Side-chain replacements in a minibinder against CysO-cysteine peptidase

The target is CysO-cysteine peptidase from Actinomycetes.

Target sequence: MLRINRALYARIVAHARRDHPDEACGVVAGPIGSDRPERFIEMVNAERSPTFYRFDSHEQLKVWREMDDRDEEPVVIYHSHTATEAYPSRTDISYASEPNAHYVLVSTRDPETVEFRSYRILEGQVTEEPVEIVDAD

Starting binder sequence: SMSPRERRRLKLMKRFFRHLLELVYDANGGRFSQAKFDALVALFRQYFPDFTYADAQDVFRDFLRSQ

Predicted complex (target, then binder):
């Protein structure tokens, strides 16, 4: 189960909608072992593409170093799909490298509907999990 | 001896380096020259200077065995 603060949920959705028709991506950091998303980190989609996302290597190294300096880890790794459902592509699955992270997909294919789904991706196996939006810290 | 924080840091660096290694390996069609490896290590060490070449070699051996 992903438990996520409403403000963080809204920021992910807003980023995805803002960058449409390009895929948006980013991370929400939290204290190591907490499973608690706390610090929103918007990132640049290095592909600048409506069908792919990729972190810029320099930015990714910087963000991961900052998390390590803060005793944080990526709790949520998110990106958006602009024309398809909120489900990870074969490529997304193959490059999932954070077994403890929640992989969040937002689909912006329908501007009237929020499609926000969370997955665990372990050794190429994808499992959808419930999302609980919370109003407390 | 290595502290719990230092052990956790090394584990995270190795996992992250493996991720970047996999991306470069795939981009080169499953081929990986010594020069490409050395460049990746140099890039990674700009952000994680305590990550050693020996650490990188350990990760590379484990990666190749998993292919």
């Amino acid at each position: 189960m992903l438990r996520i603060n409403r403000a963080l949920y809204a920021r992910i959705v807003a980023h995805a909608r803002r960058d449409h028709p390009d895929e948006a991506c980013g991370v929400v950091a939290g204290p190591i072992g907490s499973d608690r998303p706390e610090r929103f980190i918007e990132m640049v989609n290095a592909e600048r593409s409506p069908t792919f996302y990729r972190f810029d290597s320099h930015e990714q190294l910087k963000v991961w170093r900052e998390m390590d300096d803060r005793d944080e880890e990526p709790v949520v790794i998110y990106h958006s799909h602009t024309a398809t459902e909120a489900y990870p592509s074969r490529t997304d699955i193959s490059y999932a490298s954070e077994p403890n992270a929640h992989y969040v997909l937002v689909s912006t294919r329908d501007p009237e509907t929020v499609e926000f789904r969370s997955y665990r991706i372990l050794e190429g196996q994808v499992t959808e999990e419930p999302v609980e939006i919370v109003d407390a810290d | 001896s290595m502290s719990p924080r230092e052990r956790r840091r090394l584990k995270l660096m190795k996992r992250f380096f493996r991720h970047l290694l996999e991306l470069v390996y795939d981009a080169n069609g499953g081929r990986f020259s010594q020069a490409k490896f050395d460049a990746l290590v140099a890039l990674f060490r700009q952000y994680f200077p305590d990550f050693t070449y020996a650490d990188a070699q350990d990760v590379f051996r484990d990666f190749l065995r998993s292919q």

Nothing here is measured: every structure and every effect on binding is a model's prediction.

Step 1. The starting binder is the first baseline, and L43W+Y47H changes its second helix. L43 and Y47 both rest against target H58 and L61, while Y47 also touches K62 and hydrogen-bonds to H58. The variant ranks far worse and is dropped. The model cannot place it reliably. Tryptophan may crowd the target helix, or histidine may fall short of tyrosine's reach.

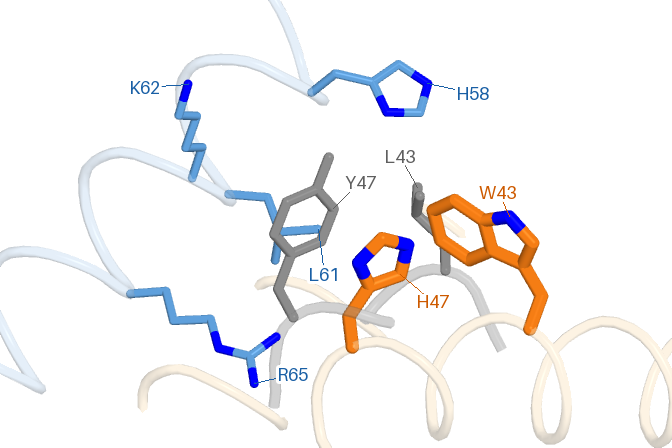
Y47H and L43W beside target H58, L61, K62 and R65, with old side chains gray, new ones orange and target residues blue. In every panel, a dashed line is a polar contact in that particular model; the text goes by what most predictions agree on, which may be fewer bonds.

Step 2. F16D+P49Q alters binder F16, which lies in helix 1 against target Q60, L61 and W64, and P49, a loop residue with no steady contact. The pair is predicted to be very harmful, and the baseline stays. No dependable binding geometry emerges. Burying a carboxylate against leucine and tryptophan is a likely cost, though losing the proline could also matter.

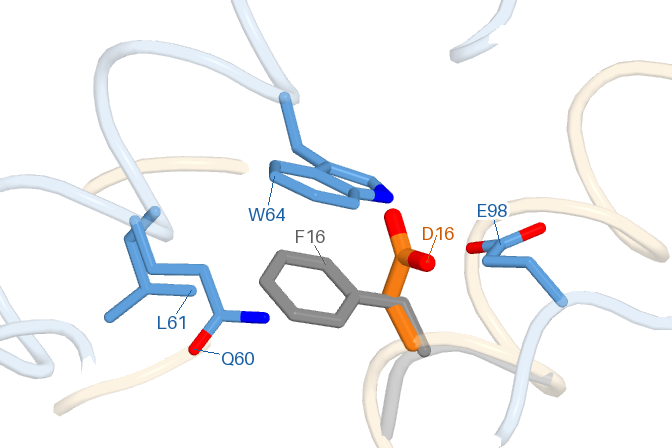
F16D overlaid on the earlier pose, with target Q60, L61, W64 and E98.

Step 3. R8M replaces a helix 1 arginine that touches target I32 and forms a salt bridge with D71. This ranks far worse, so R8 remains. The modelled placement is too uncertain to give new contacts. Methionine is long but uncharged, which suggests that arginine's charge or polarity matters near this acidic part of the target.

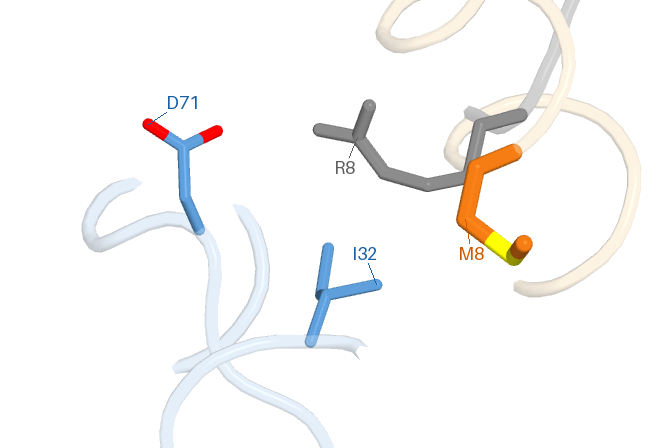
R8M with target I32 and D71.

Step 4. E22K reverses the charge of a helix 1 residue lying against target Y95. The replacement is predicted to be very helpful and enters the baseline. K22 touches target S94 as well as Y95; elsewhere, binder R15 reaches target P99 and binder F48 reaches target D68. The wider contact may help, as may removing a negative charge near the target segment that carries E98.

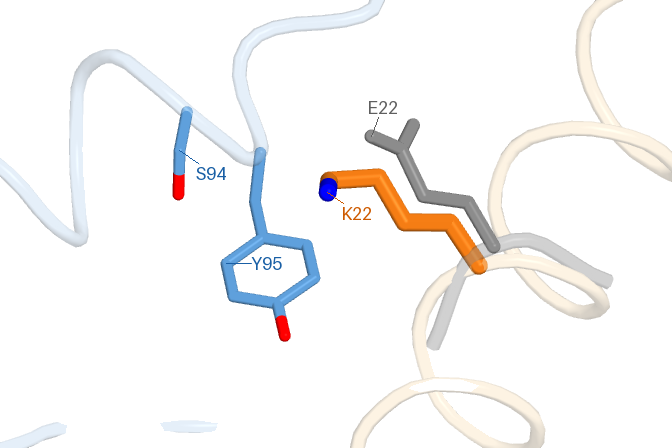
E22K with target S94 and Y95.

Step 5. R9P+Y47M+F48Y spans helix 1, helix 2 and the following loop. Binder R9 forms a salt bridge with target D68, Y47 contacts target L61, K62 and R65, and F48 contacts target W64, R65 and D68. The combination ranks far worse and is set aside. It yields no trustworthy complex. Proline may disrupt the helix while removing the salt bridge, but its effect cannot be separated from those of the other replacements.

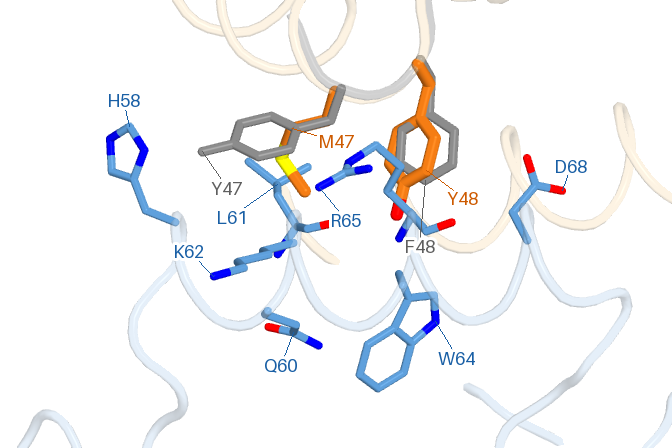
F48Y and Y47M overlaid on the earlier pose, with target H58, Q60, L61, K62, W64, R65 and D68.

Step 6. R8L+R9E+F44W changes the helix 1 arginines that meet target I32 and D68, respectively, and a helix 2 phenylalanine on target L61. The prediction is that this is very harmful, and none of it is kept. The binder's position becomes uncertain. Glutamate could repel target D68, leucine removes another positive charge, and tryptophan may be too large for its space.

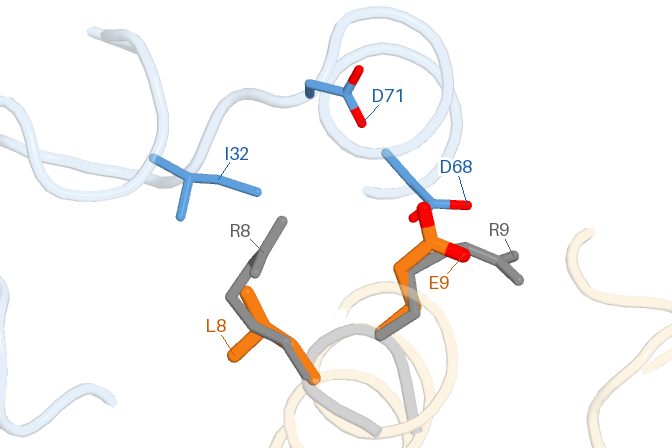
R9E and R8L overlaid on the earlier pose, with target I32, D68 and D71.

Step 7. H19W enlarges a helix 1 residue that sits against target Y95 and S97, hydrogen-bonding to S97 and to the Y95 backbone. It ranks far worse, so histidine stays. W19 still touches both, keeps the backbone bond and adds target F55 and Q60, but loses the bond to S97. A compact polar ring probably fits this site in a way that extra contact area cannot replace.

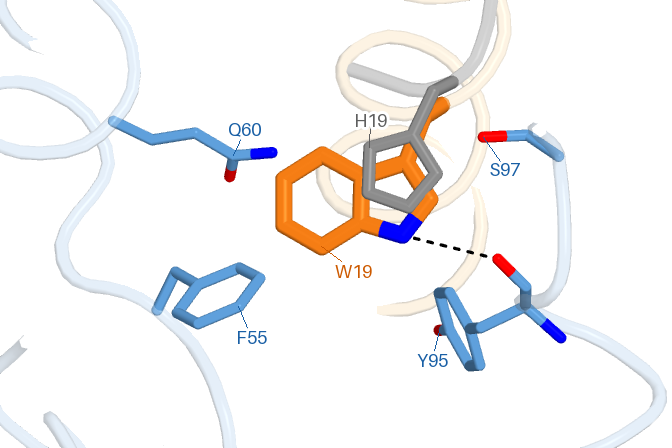
H19W with target F55, Q60, Y95 and S97.

Step 8. F16L+S33D shrinks the helix 1 residue on target Q60, L61 and W64, and adds charge at a loop position without steady contact. The result ranks far better and becomes the baseline. L16 keeps the same partners, and D33 remains unengaged. Binder R5 gains a hydrogen bond to the backbone of target D68, L12 meets target D68, and L23 meets target R54, while binder R9, Y47 and F48 each lose some packing. Leucine may let the helix settle more comfortably, although neither replacement is tested alone.

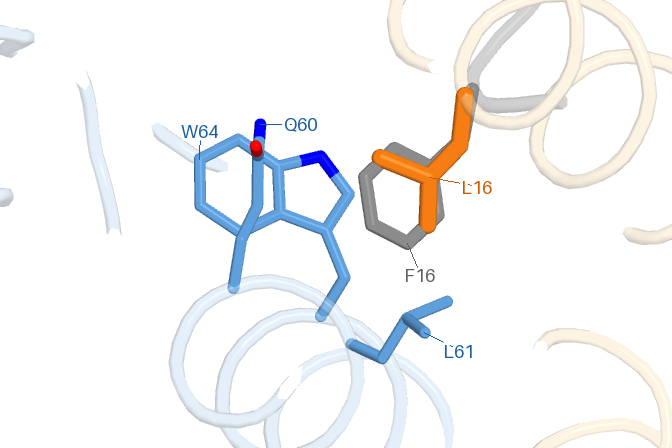
F16L with target Q60, L61 and W64.

Step 9. H19P+L23K+Y47F involves both contacting helices. Binder H19 hydrogen-bonds to target Y95 and S97, and L23 touches target R54 and Y95. Binder Y47 lies on target L61 and K62, bonding to H58 and, through its own backbone, to R65. The set ranks worse and is discarded. P19 retains only contact with target S97; K23 touches target R54 and bonds to S57 and the F55 backbone; F47 packs along the target helix without hydrogen bonds. The new bonds probably fail to offset those lost and the strain of a helical proline.

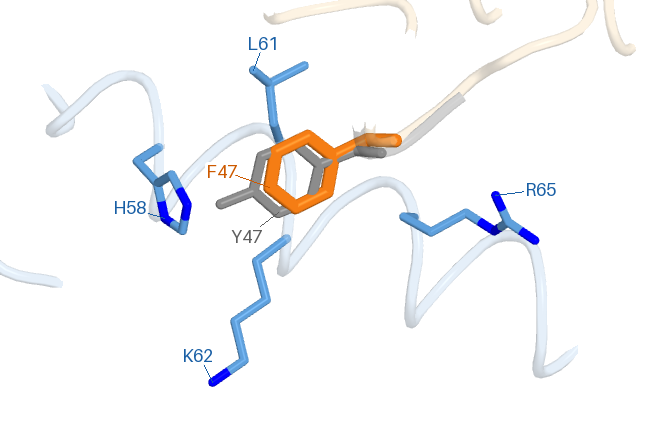
Y47F with target H58, L61, K62 and R65.

Step 10. R65A shortens the binder's own R65, a helix 3 residue with no lasting target contact. It is predicted to be harmless, ranking about level, and the baseline is unchanged. A65 also stays off the target, which likely explains the tolerance, despite some contact shifts at binder R15 and Y47.

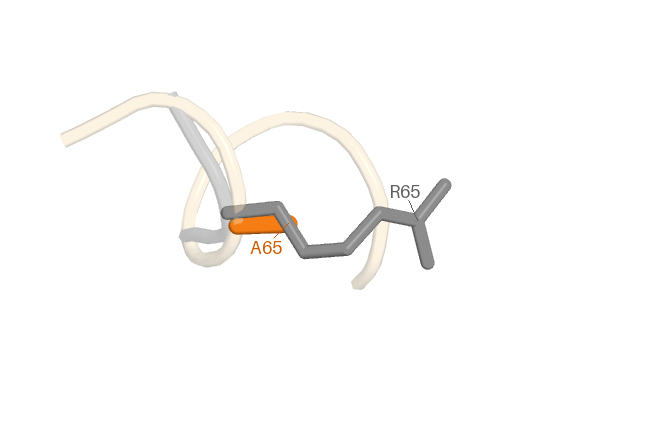
Binder replacement R65A, with no target residue near enough to draw.

Step 11. L16N+F48Y adds polarity in helix 1 and the loop after helix 2. Binder L16 touches target Q60, L61 and W64, and F48 touches target L61, W64 and R65. Together they are predicted to be very harmful, and neither is retained. The model finds no convincing arrangement. Both replacements would bring polar groups to the nonpolar patch at target L61 and W64, where shedding water is plausibly costly.

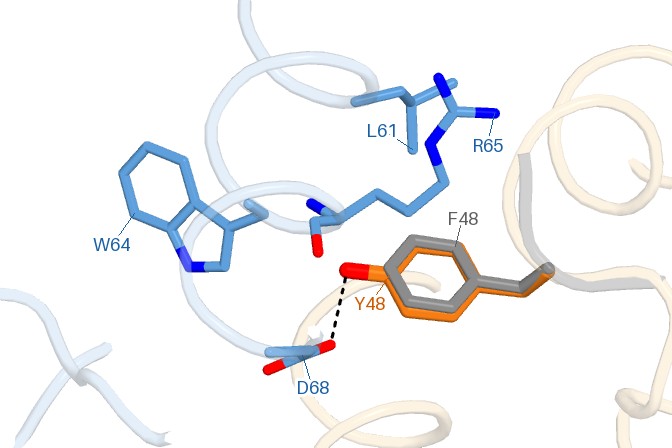
F48Y with target L61, W64, R65 and D68.

Step 12. R9W+K22S removes two positive charges from helix 1. R9 pairs with target D68 while lying near the like-charged target R65, and K22 touches target S94 and Y95. The variant ranks worse, leaving the baseline in place. W9 hydrogen-bonds to target D68, S22 reaches only target Y95, and binder R5, L12 and L16 lose contacts, though F48 regains target D68. The missing salt bridge and serine's short reach are both plausible causes.

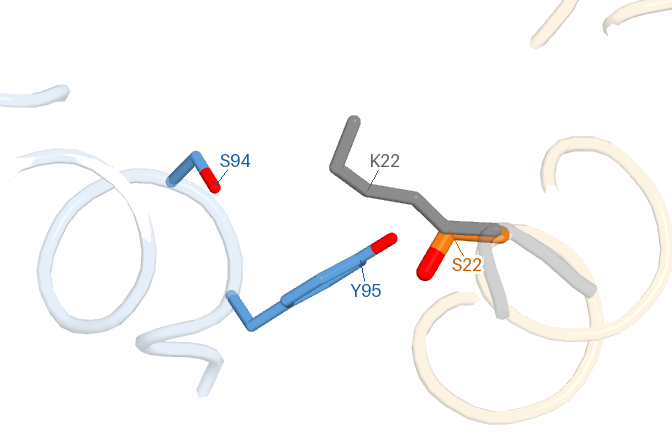
K22S with target S94 and Y95.

Step 13. L16V+L20F+L23G redistributes bulk along helix 1. L16 meets target Q60, L61 and W64, L20 meets target L61, and L23 meets target R54 and Y95. The ranking is about the same, and the set is not adopted. V16 holds only target W64 and G23 scarcely grazes target Y95, but F20 spreads over target S57, Q60 and L61. The larger ring may compensate for its smaller neighbours.

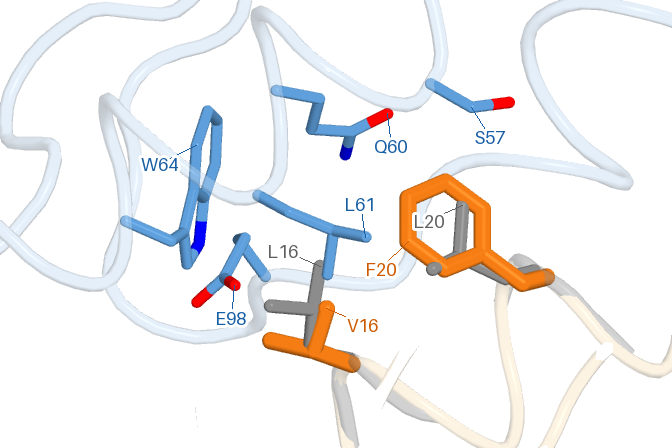
L20F and L16V with target S57, Q60, L61, W64 and E98.

Step 14. In K11A+L12M+F60A, only L12 of helix 1 starts with steady contacts, to target W64 and D68; neighbouring K11 and helix 3 residue F60 have none. The combination is predicted to be helpful, and all three join the baseline. M12 keeps the same partners. Binder R9 and F48 gain packing against target D68, while R5 and Y47 lose hydrogen bonds to target D68 and H58, respectively. Flexible methionine may fit better, but the contacts do not clearly explain the gain or identify its source.

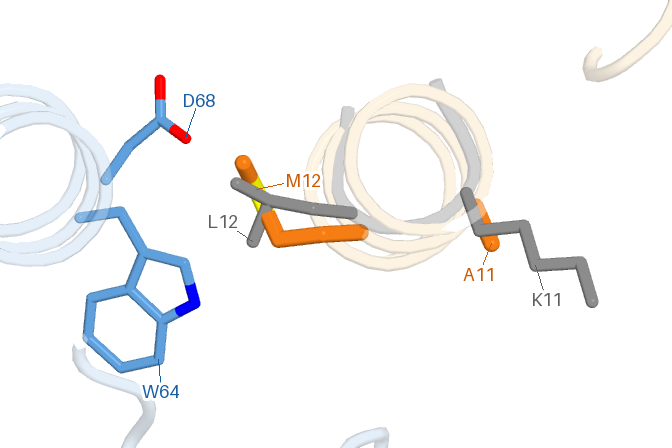
L12M and K11A with target W64 and D68.

Step 15. K22N+L23F changes adjacent helix 1 residues, K22 on target S94 and Y95, and L23 on target R54 and Y95. The pair is predicted to be harmless but offers no clear gain, so the baseline holds. N22 touches target Y95 and hydrogen-bonds to the S94 backbone, while F23 adds target F52. In this pairing, at least, position 22 seems able to do without a positive charge.

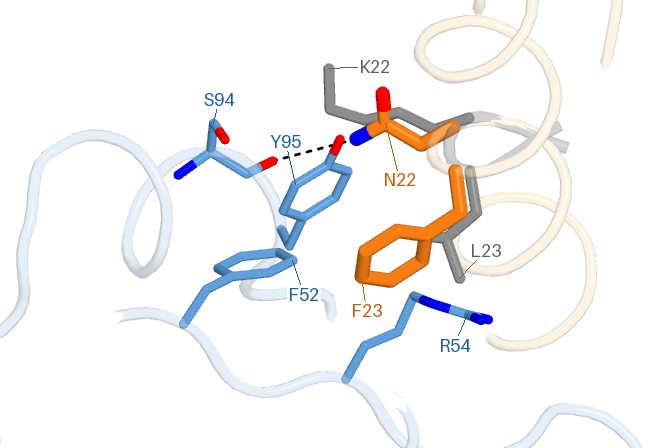
L23F and K22N with target F52, R54, S94 and Y95.

Step 16. M2L alters a residue in the binder's N-terminal loop that has no regular target partner. It ranks level with the baseline and is not carried forward. L2 is equally unengaged, probably the reason it matters so little. The hydrogen bond from binder Y47 to target H58 reappears without evident benefit.

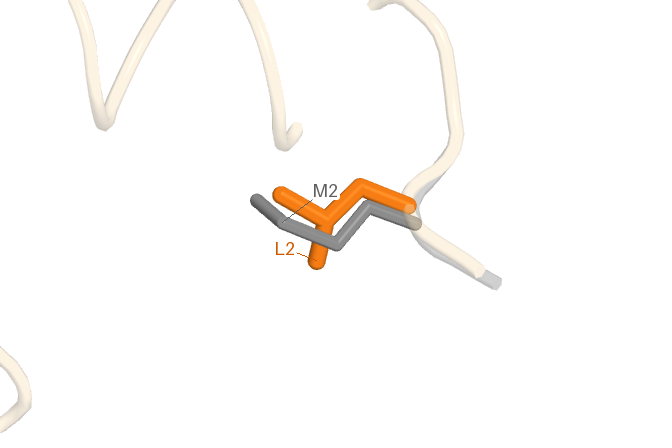
M2L, with no target residue near enough to draw.

Step 17. L43R puts a charge in helix 2, where leucine rests on target H58 and L61. The predicted effect is neutral, and leucine stays. R43 keeps target L61 but not H58; binder Y47 bonds to target H58, and binder L20 loses target S57. Arginine's nonpolar stem may stand in for leucine while its charged tip remains in water.

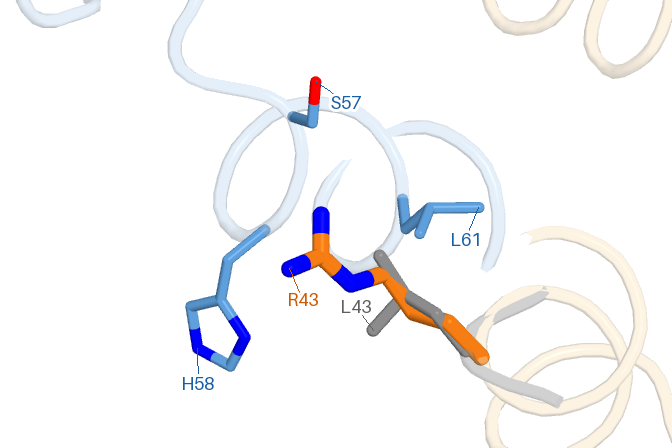
L43R with target S57, H58 and L61.

Step 18. H19Y+K22W+F44M replaces the helix 1 histidine bonded to target Y95 and S97, the lysine on target S94 and Y95, and the helix 2 phenylalanine on target L61. This ranks worse and is dropped. Y19 touches target Q60, Y95 and S97 without hydrogen bonds, W22 keeps lysine's partners, and M44 only brushes target L61. Losing histidine's bonds is a likely cost, consistent with step 7, though thinner packing at position 44 may contribute.

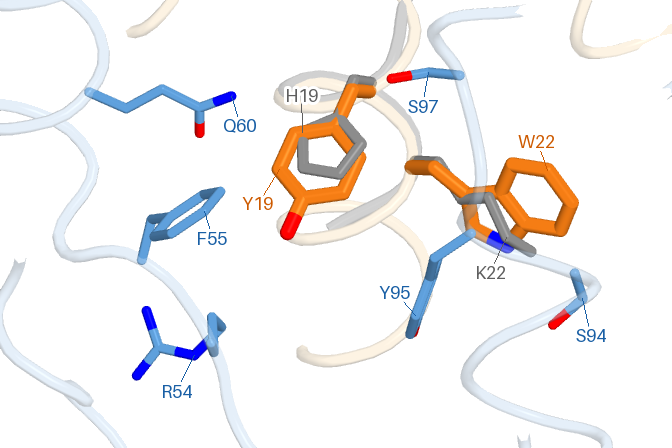
H19Y and K22W with target R54, F55, Q60, S94, Y95 and S97.

The best design overall is the baseline from step 14, carrying K11A+L12M+F16L+E22K+S33D+F60A. It ranks far better than the start, and its interface is predicted with confidence.

Final binder sequence: SMSPRERRRLAMMKRLFRHLLKLVYDANGGRFDQAKFDALVALFRQYFPDFTYADAQDVARDFLRSQ

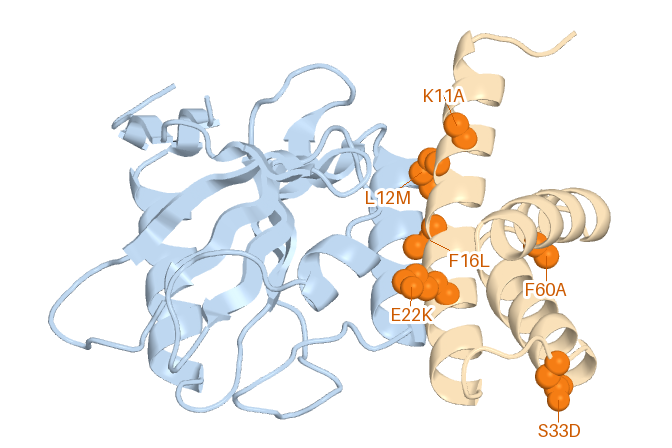
The whole final complex, with the target pale blue, the binder pale orange and side chains that differ from the start as orange spheres.

The predictions favor a binder that covers target L61 and W64 with nonpolar side chains, supplied here by M12, L16, L20, L43, F44, Y47 and F48. Leucine at 16 and methionine at 12 belong to the best variant, though each arrives with other replacements. Position 43 tolerates arginine, and bulk can be traded among positions 16, 20 and 23.

Around this core, the predictions favor matched polar chemistry. On one side, binder arginines 5, 8 and 9 meet target D71, I32 and D68, respectively. On the other, binder H19 hydrogen-bonds to target S97 and the Y95 backbone, D26 bonds to target Y95, and R15 pairs with target E98. Position 22 does well with lysine, or with asparagine alongside F23, both of which reach target S94.

The predictions argue against glutamate at binder position 22, a larger ring at 19 and the loss of R8. With less certainty, because these replacements come in groups, they also argue against removing R9, placing proline in helix 1, replacing F44, and introducing polar groups at 16 or 48.